# An antibody Fv against a MerR-type protein from Dehalococcoidia

An arginine stood on a helix at the heart of this site, with acidic residues a turn away on either side. It belonged to the target, an HTH merR-type domain-containing protein from Dehalococcoidia, of which the sequence here may be one domain.

Target: MPISIHGTMYYRTAEACQVAGISKNTFFRWLRCGRFDDVRTADRHGWRLFTEEDLRRLCDAAQEVTVMQKTASAVR

Starting Fv: VH: QVKLVQSGAEVKKPGASVKVSCKASGYEVQLLDIAWVRQAPGQGLEWIGEIFVPLITINYAQKFQGRATMTADTSTSTVYMELSSLRSEDTAVYYCARVNSGRKSLAVWGQGTTVTVSS VL: DIQMTQSPSSLSASVGDRVTITCQASQDISNYLNWYQQKPGKAPKLLIYYASTLYSGVPSRFSGSGSGTDYTFTISSLQPEDIATYYCQQFYKKPSTFGGGTKVEIK

The predicted pose of the binder on its target:
């Protein structure tokens, strides 16, 4: 469920991954390998908060992986 | 083949509306961020707005607010832009383009749809 | 809205010449500045994003530089296939806006 903080909508990691159609494991792998630059906002407990712009970047990264996979299959 | 394929040319009278389609081939449309850009004959590029399909978040440039409507139909992998109350100055080629949010750029463009508004 | 002032509006140069196009934003756009090439009847092609990053497959004779409000696009050695109109675009704030374009021709 998205969270409003001072009028700005935020999404937690599980929600963001669900929107982008990826697993949390995939997300953390992407952080480690540099495919996705981490979000800049966290709650007071250190949990990630995604802005809508962060979601746009995540969905874009997920789409690029899907396109690469479909292209590789077509080439085989 | 990943690409954006747009609907065909349209001729309209002033006061009418036009609805241009942009079909995503090889993309998951439910993940897309699509911008619309137009170009009047002999003129430069003009941003109309964008739709972020995952959340259906739509942003229009102020000039088009109230006249432009963007929608998506995930079952047909298609995004639409409708422009109402057409005037002769709306004569242009209308492009859809995929927004790459990580790079903040438009690398993939549709072929363009010519809309002619004549009295 | 952020205004993008692109100059010159047109230019003619010889094959092999260095060509320079400038783009000035009405406010700081933090390098969120792209360059596109457009040939008649075709959709624009992305050449450069984030001020200086060359898009995949774009020849190295194309380059971009600048920061803040002032940005420059350069073709180091003009080729016949570079005849086109070039546009800058800021993607820093919504709505995104384009420069007026620069038509490049061969003498």

The structures and the changes in binding were all computed, and none was measured. Heavy-chain and light-chain residues are marked HC and LC, with sequential numbering along each chain. The arginine was target R56. At each step a script mutated the parent sequence, meaning the best design so far, and only an improvement replaced it.

## Step 1: HC position 26

The first mutation was G to D at position 26 in CDR-H1, where the glycine just grazed target V67 and K70. It hurt predicted binding. The variant could not be placed reliably on the target, so the cause was unclear, though the loop may have needed glycine's backbone freedom.

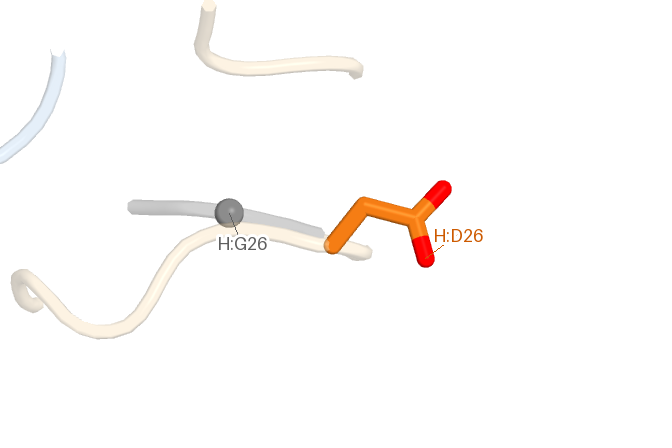
G to D at HC position 26, overlaid on the parent's pose, with the old side chain gray, the new one orange and no target residue (blue in close-ups) near enough to draw. Throughout, dashed lines are the polar contacts of just the one model drawn; some don't hold up in repeat predictions, and the text doesn't count them.

## Step 2: HC positions 27 and 50

This step combined Y to N at position 27 in CDR-H1 with E to Y at position 50 in CDR-H2. HC Y27 had rested against target Q63 and V67, and HC E50 had formed a salt bridge with target R56. What the pair did was sharply reduce predicted binding. No dependable pose emerged. An aromatic surface and a charge had gone together, so neither could be singled out.

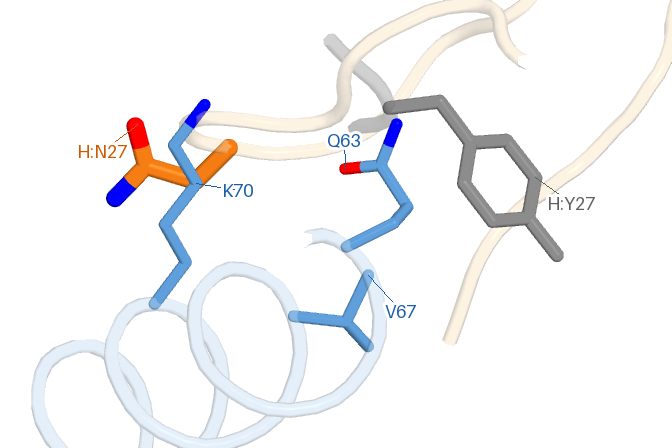
Y to N at HC position 27, overlaid on the parent's pose beside target Q63, V67 and K70.

## Step 3: HC position 27

Next came Y to N at position 27 alone, removing the ring that lay on target Q63 and V67. The variant's predicted affinity decreased. Asparagine still reached Q63 but not V67. HC V2 also left V67, HC L31 left target A62, and HC R98 lost its salt bridge to target E64, as though the ring had steadied this whole end of the interface. The drop was smaller than in step 2, suggesting that the HC E50 mutation had added to that loss.

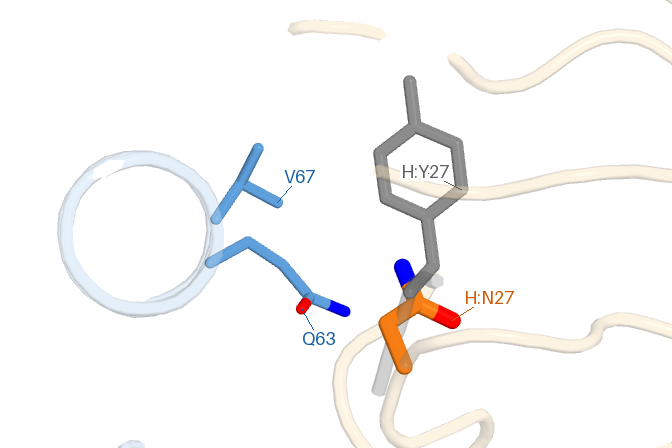
Y to N at HC position 27, with target Q63 and V67.

## Step 4: HC position 27

Y to T at position 27 put a small, branched side chain in place of the same ring on target Q63 and V67. Benchmarked against the parent sequence, it ranked lower for predicted binding. Threonine kept only Q63, while HC V2 came off V67 and HC E28 off target T66. Like asparagine, it was probably too short to cover the valine.

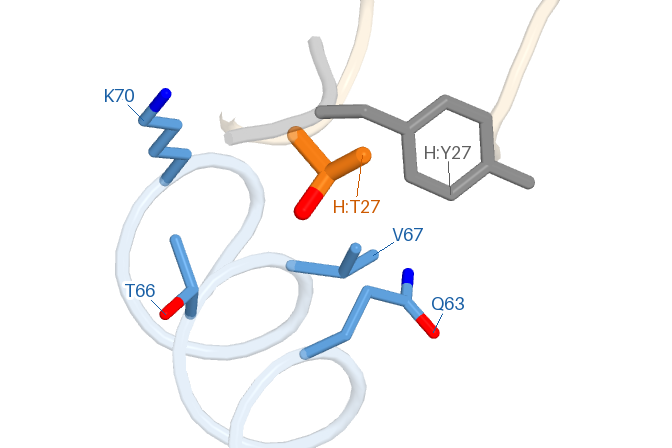
Y to T at HC position 27, with target Q63, T66, V67 and K70.

## Step 5: HC position 54

In CDR-H2, P to W at position 54 replaced a proline that sat against target C59. Compared with the parent sequence, this binder showed a large loss of predicted affinity. Its placement was uncertain. The indole may have been too bulky for the spot, or the loop may have relied on proline's rigidity.

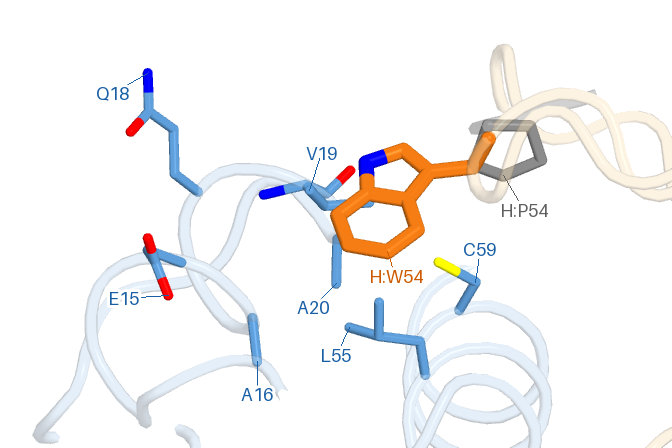
P to W at HC position 54, overlaid on the parent's pose near target V19, A20, L55 and C59.

## Step 6: HC positions 27 and 52

Y to R at position 27 was paired with F to I at position 52 in CDR-H2. The tyrosine had covered target Q63 and V67, and the phenylalanine had lain across target E52, L55, R56 and C59. The variant was predicted to be strongly affinity-lowering. It gave no trustworthy pose. Losing both rings plausibly removed much of the packing, but their shares could not be separated.

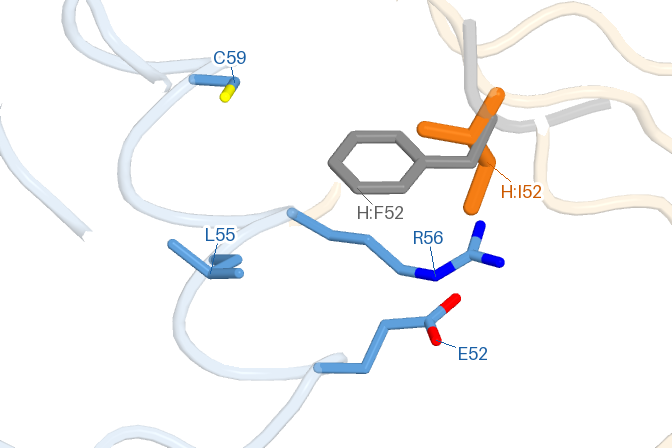
F to I at HC position 52, overlaid on the parent's pose with target E52, L55, R56 and C59.

## Step 7: HC position 55

Then there was L to Y at position 55, where the CDR-H2 leucine nestled against target Y11 and E52. It hurt predicted binding badly. The model settled on no clear arrangement, so I could only infer that a longer, rigid ring fitted poorly where leucine had sat.

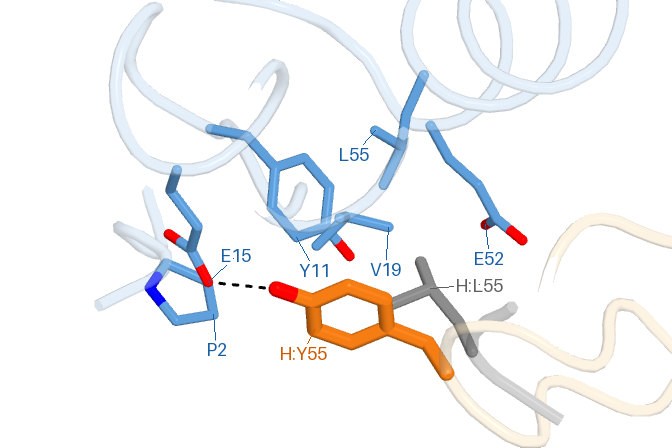
L to Y at HC position 55, with nearby target residues including Y11, V19, E52 and L55.

## Step 8: HC position 102

G to T at position 102 gave a side chain to a CDR-H3 residue that only brushed target R57 and D60. Its effect was to boost predicted binding, and the variant became the parent sequence. Threonine touched the same residues just as lightly, so the contacts did not explain the gain. It may have stiffened the loop.

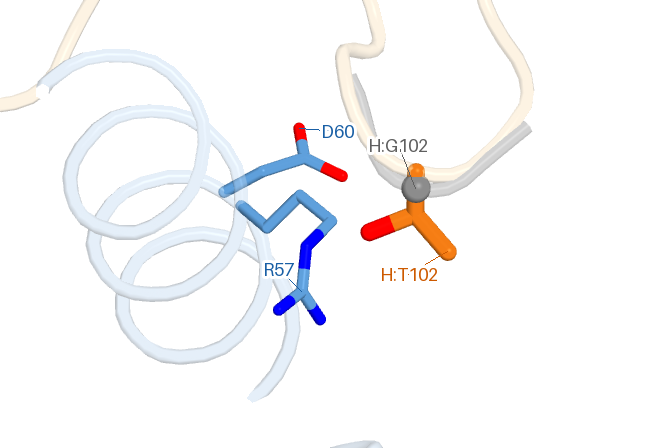
G to T at HC position 102, with target R57 and D60.

## Step 9: HC position 50

E to D at position 50 shortened the acid that paired with target R56. Predicted affinity was roughly maintained, and the parent sequence kept its glutamate. Aspartate made the same salt bridge, probably because the long, flexible arginine could meet a carboxylate at either distance.

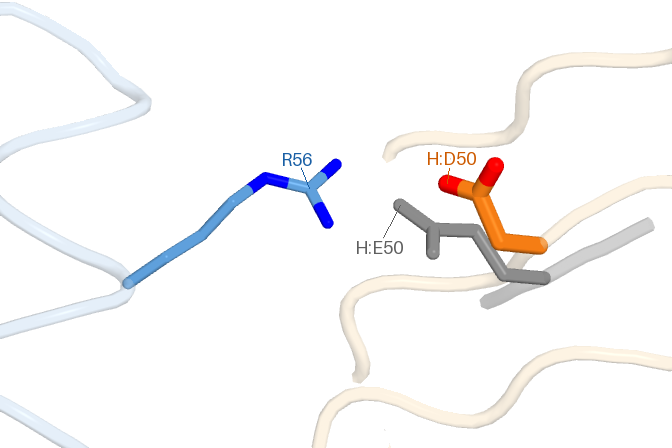
E to D at HC position 50, with target R56.

## Step 10: HC positions 55 and 100

L to N at position 55 came with N to K at position 100 in CDR-H3. In the current parent, the leucine leaned on target Y11, E52 and L55, while the asparagine skimmed target D60 and E64. Against that parent, the variant ranked lower for predicted binding.

HC N55 hydrogen-bonded to target Y11, and HC K100 formed salt bridges with target D60 and E64. But the leucine's packing was gone, and both HC F52 and HC T57 lost hold of target E52. The new polar contacts apparently could not compensate, although neither mutation was tested alone.

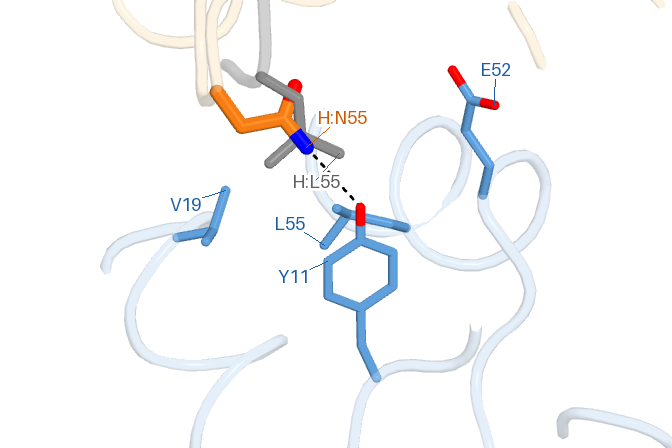
L to N at HC position 55, with target Y11, V19, E52 and L55.

## Step 11: HC position 104

K to L at position 104 removed a CDR-H3 charge that lay at the fringe of target E53. Relative to the parent sequence, the binder showed a steep loss of predicted affinity. It could not be positioned with confidence. So faint a contact hardly explained this, though lysine may have offered a longer-range attraction to the acidic patch.

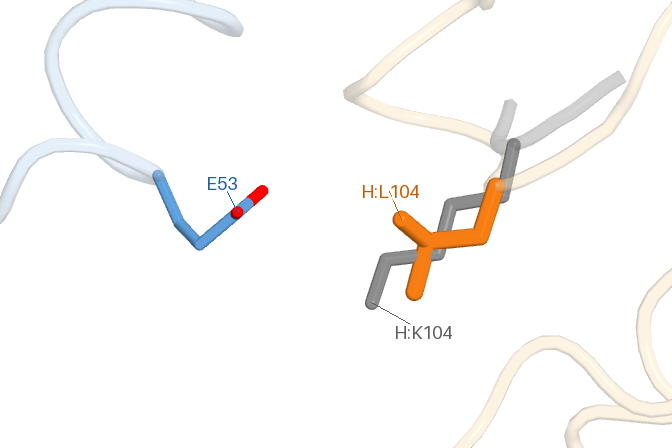
K to L at HC position 104, with target E53.

## Step 12: HC position 31

L to I at position 31 moved a branch point in a CDR-H1 side chain that fitted among target A20, C59, A62 and Q63. The prediction marked it as affinity-lowering.

Isoleucine made only a glancing contact with Q63. HC Y27 shifted from Q63 to target K70, HC E28 lost its backbone hydrogen bond to Q63, and HC P54 left C59, though HC R98 gained a hydrogen bond to Q63. Branching next to the backbone probably kept isoleucine from reaching into the hollow that leucine had filled.

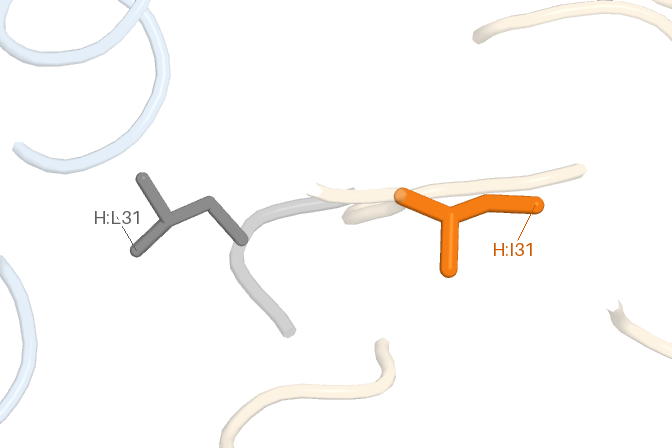
L to I at HC position 31, with the parent overlaid on the variant's pose and no target residue close enough to draw.

## Step 13: HC positions 28 and 57

Here the mutations were E to N at position 28 in CDR-H1 and T to S at position 57 in CDR-H2. The glutamate had a backbone hydrogen bond to target Q63, packing against target T66 and a salt bridge with target K70. The threonine both touched and hydrogen-bonded to target E52. Together the mutations helped predicted binding, and both entered the parent sequence.

HC N28 kept only the backbone bond, HC S57 kept only its hydrogen bond, and HC F52 drew away from target E52. These thinner contacts did not account for the gain, and I could not assign it to either mutation.

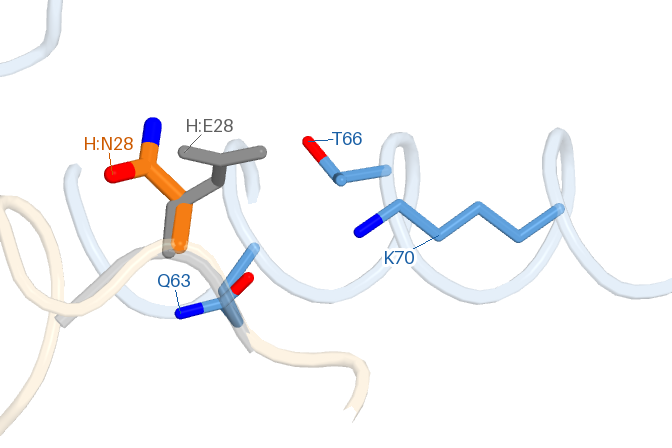
E to N at HC position 28, with target Q63, T66 and K70.

## Step 14: LC position 55

Y to F at position 55 took the hydroxyl off a CDR-L2 residue with no consistent target contact. This left predicted binding about as it was, and it was not kept. Phenylalanine also stayed clear of the target, which likely explained the indifference, although HC F52 regained its contact with target E52.

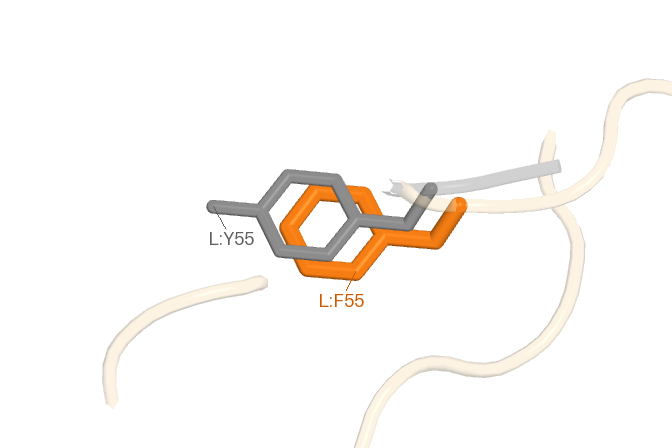
Y to F at LC position 55, with no target residue near enough to draw.

## Step 15: HC positions 33 and 104

D to P at position 33 in CDR-H1 was combined with K to R at position 104. In this parent both made salt bridges, HC D33 with target R56 and HC K104 with target E53. The variant's predicted affinity decreased greatly.

Proline scarcely reached R56, and arginine found no stable partner. HC V2, L31 and P54 lost their respective contacts with target V67, A62 and C59, while HC F52 picked up target E52 and HC R98 bonded to target Q63. Proline may have distorted the backbone, or arginine may have suited the position poorly despite its charge.

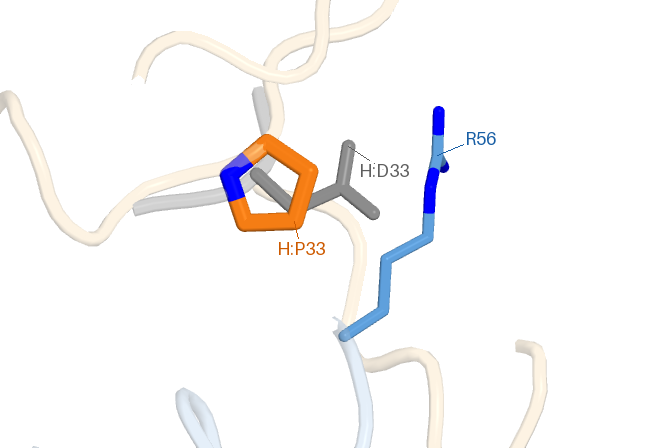
D to P at HC position 33, with target R56.

## Step 16: HC position 33

D to A at position 33 removed the same salt-bridge partner of target R56, this time alone. Benchmarked against the parent sequence, it ranked higher for predicted binding and was carried forward.

Alanine made little contact with R56, HC F52 recovered target E52, and HC P54 came off target C59. With HC E50 already serving the arginine, a second acid may have cost more to strip of water than it returned. Losing this salt bridge was therefore unlikely to explain step 15 by itself.

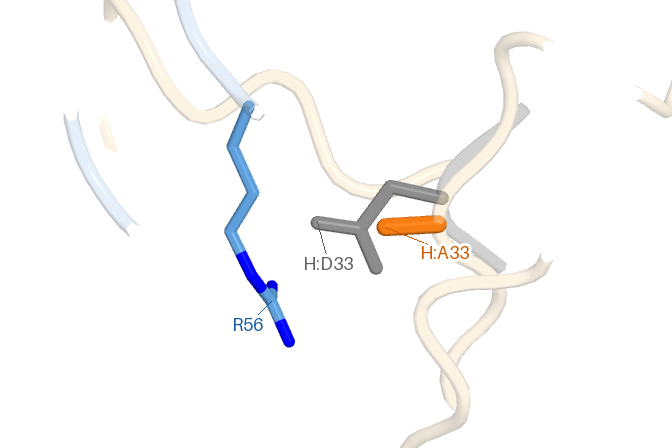
D to A at HC position 33, with target R56.

## Step 17: HC position 98

R to L at position 98 replaced the CDR-H3 arginine that bridged target D60 and E64. Compared with the parent sequence, the binder showed essentially no change in predicted affinity, and the arginine stayed. Leucine made no lasting target contact, so the salt bridges seemed to add little overall, perhaps because water competed well for those charges.

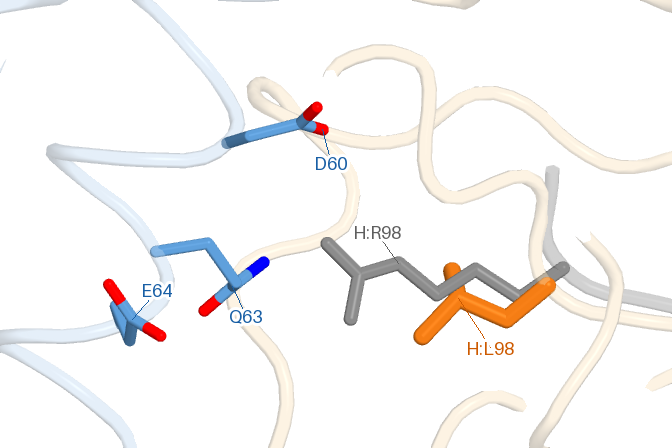
R to L at HC position 98, with target D60, Q63 and E64.

## Step 18: HC position 101

S to N at position 101 enlarged a CDR-H3 residue that lay against target R56 and made a backbone hydrogen bond to target D60. The mutation was predicted to be affinity-preserving and was not adopted.

Asparagine kept the backbone bond and also packed against and hydrogen-bonded to both residues, while HC P54 returned to target C59. However, HC R98 lost target E64 and HC T102 lost a hydrogen bond to D60. The gains and losses appeared to cancel.

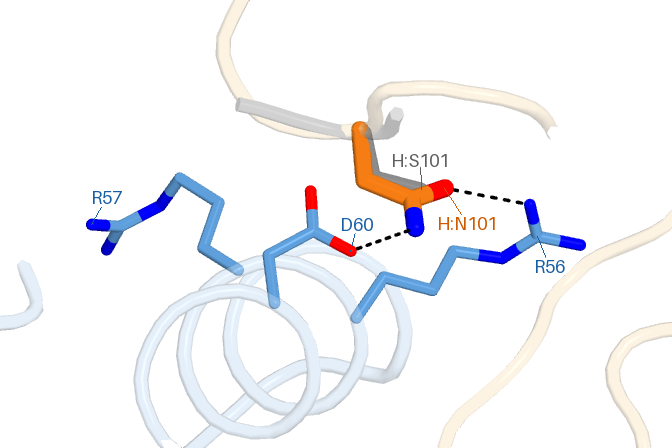
S to N at HC position 101, with target R56, R57 and D60.

## The final design and what the target wanted

The best design came from step 16 and carried four HC mutations: E to N at position 28, D to A at position 33, T to S at position 57 and G to T at position 102. Its predicted binding was far better than the starting design's, and its interface was modelled with confidence.

Final Fv: VH: QVKLVQSGAEVKKPGASVKVSCKASGYNVQLLAIAWVRQAPGQGLEWIGEIFVPLISINYAQKFQGRATMTADTSTSTVYMELSSLRSEDTAVYYCARVNSTRKSLAVWGQGTTVTVSS VL: DIQMTQSPSSLSASVGDRVTITCQASQDISNYLNWYQQKPGKAPKLLIYYASTLYSGVPSRFSGSGSGTDYTFTISSLQPEDIATYYCQQFYKKPSTFGGGTKVEIK

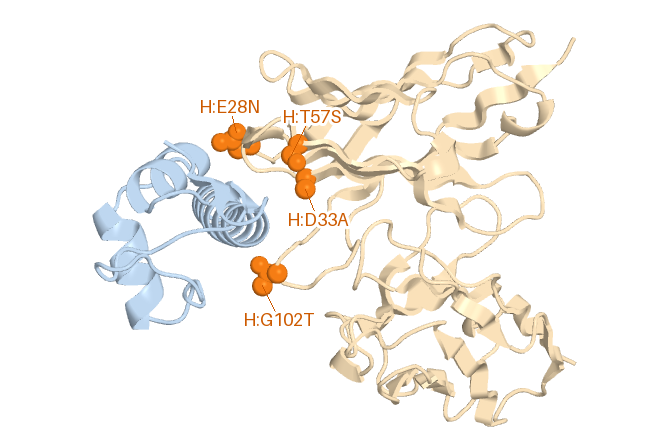
The final complex, with the target pale blue, the binder pale orange and the mutated side chains as orange spheres.

The predictions favored well-fitted nonpolar side chains along the target's helical face. They preferred tyrosine at HC 27 by target Q63, leucine at HC 31 among target A20, C59, A62 and Q63, and leucine at HC 55 against target Y11, E52 and L55. HC P54 ended up against target V19. HC F52 lay across target E52, L55, R56 and C59, though it was never mutated alone.

Around target R56, they favored an acid of either length at HC 50 and alanine at HC 33. The final design also had hydrogen bonds from HC S57 to target E52, from the HC N28 backbone to target Q63, and from the HC S101 backbone and HC T102 to target D60. Lysine was preferred at HC 104 near target E53, whereas the salt bridges of HC R98 appeared dispensable.

The changes to avoid, on these predictions, were aspartate at HC 26, small polar residues at HC 27, isoleucine at HC 31, large rings at HC 54 or 55, and leucine at HC 104. Extra salt bridges and hydrogen bonds were no guarantee of better predicted binding, particularly when packing was lost along with them.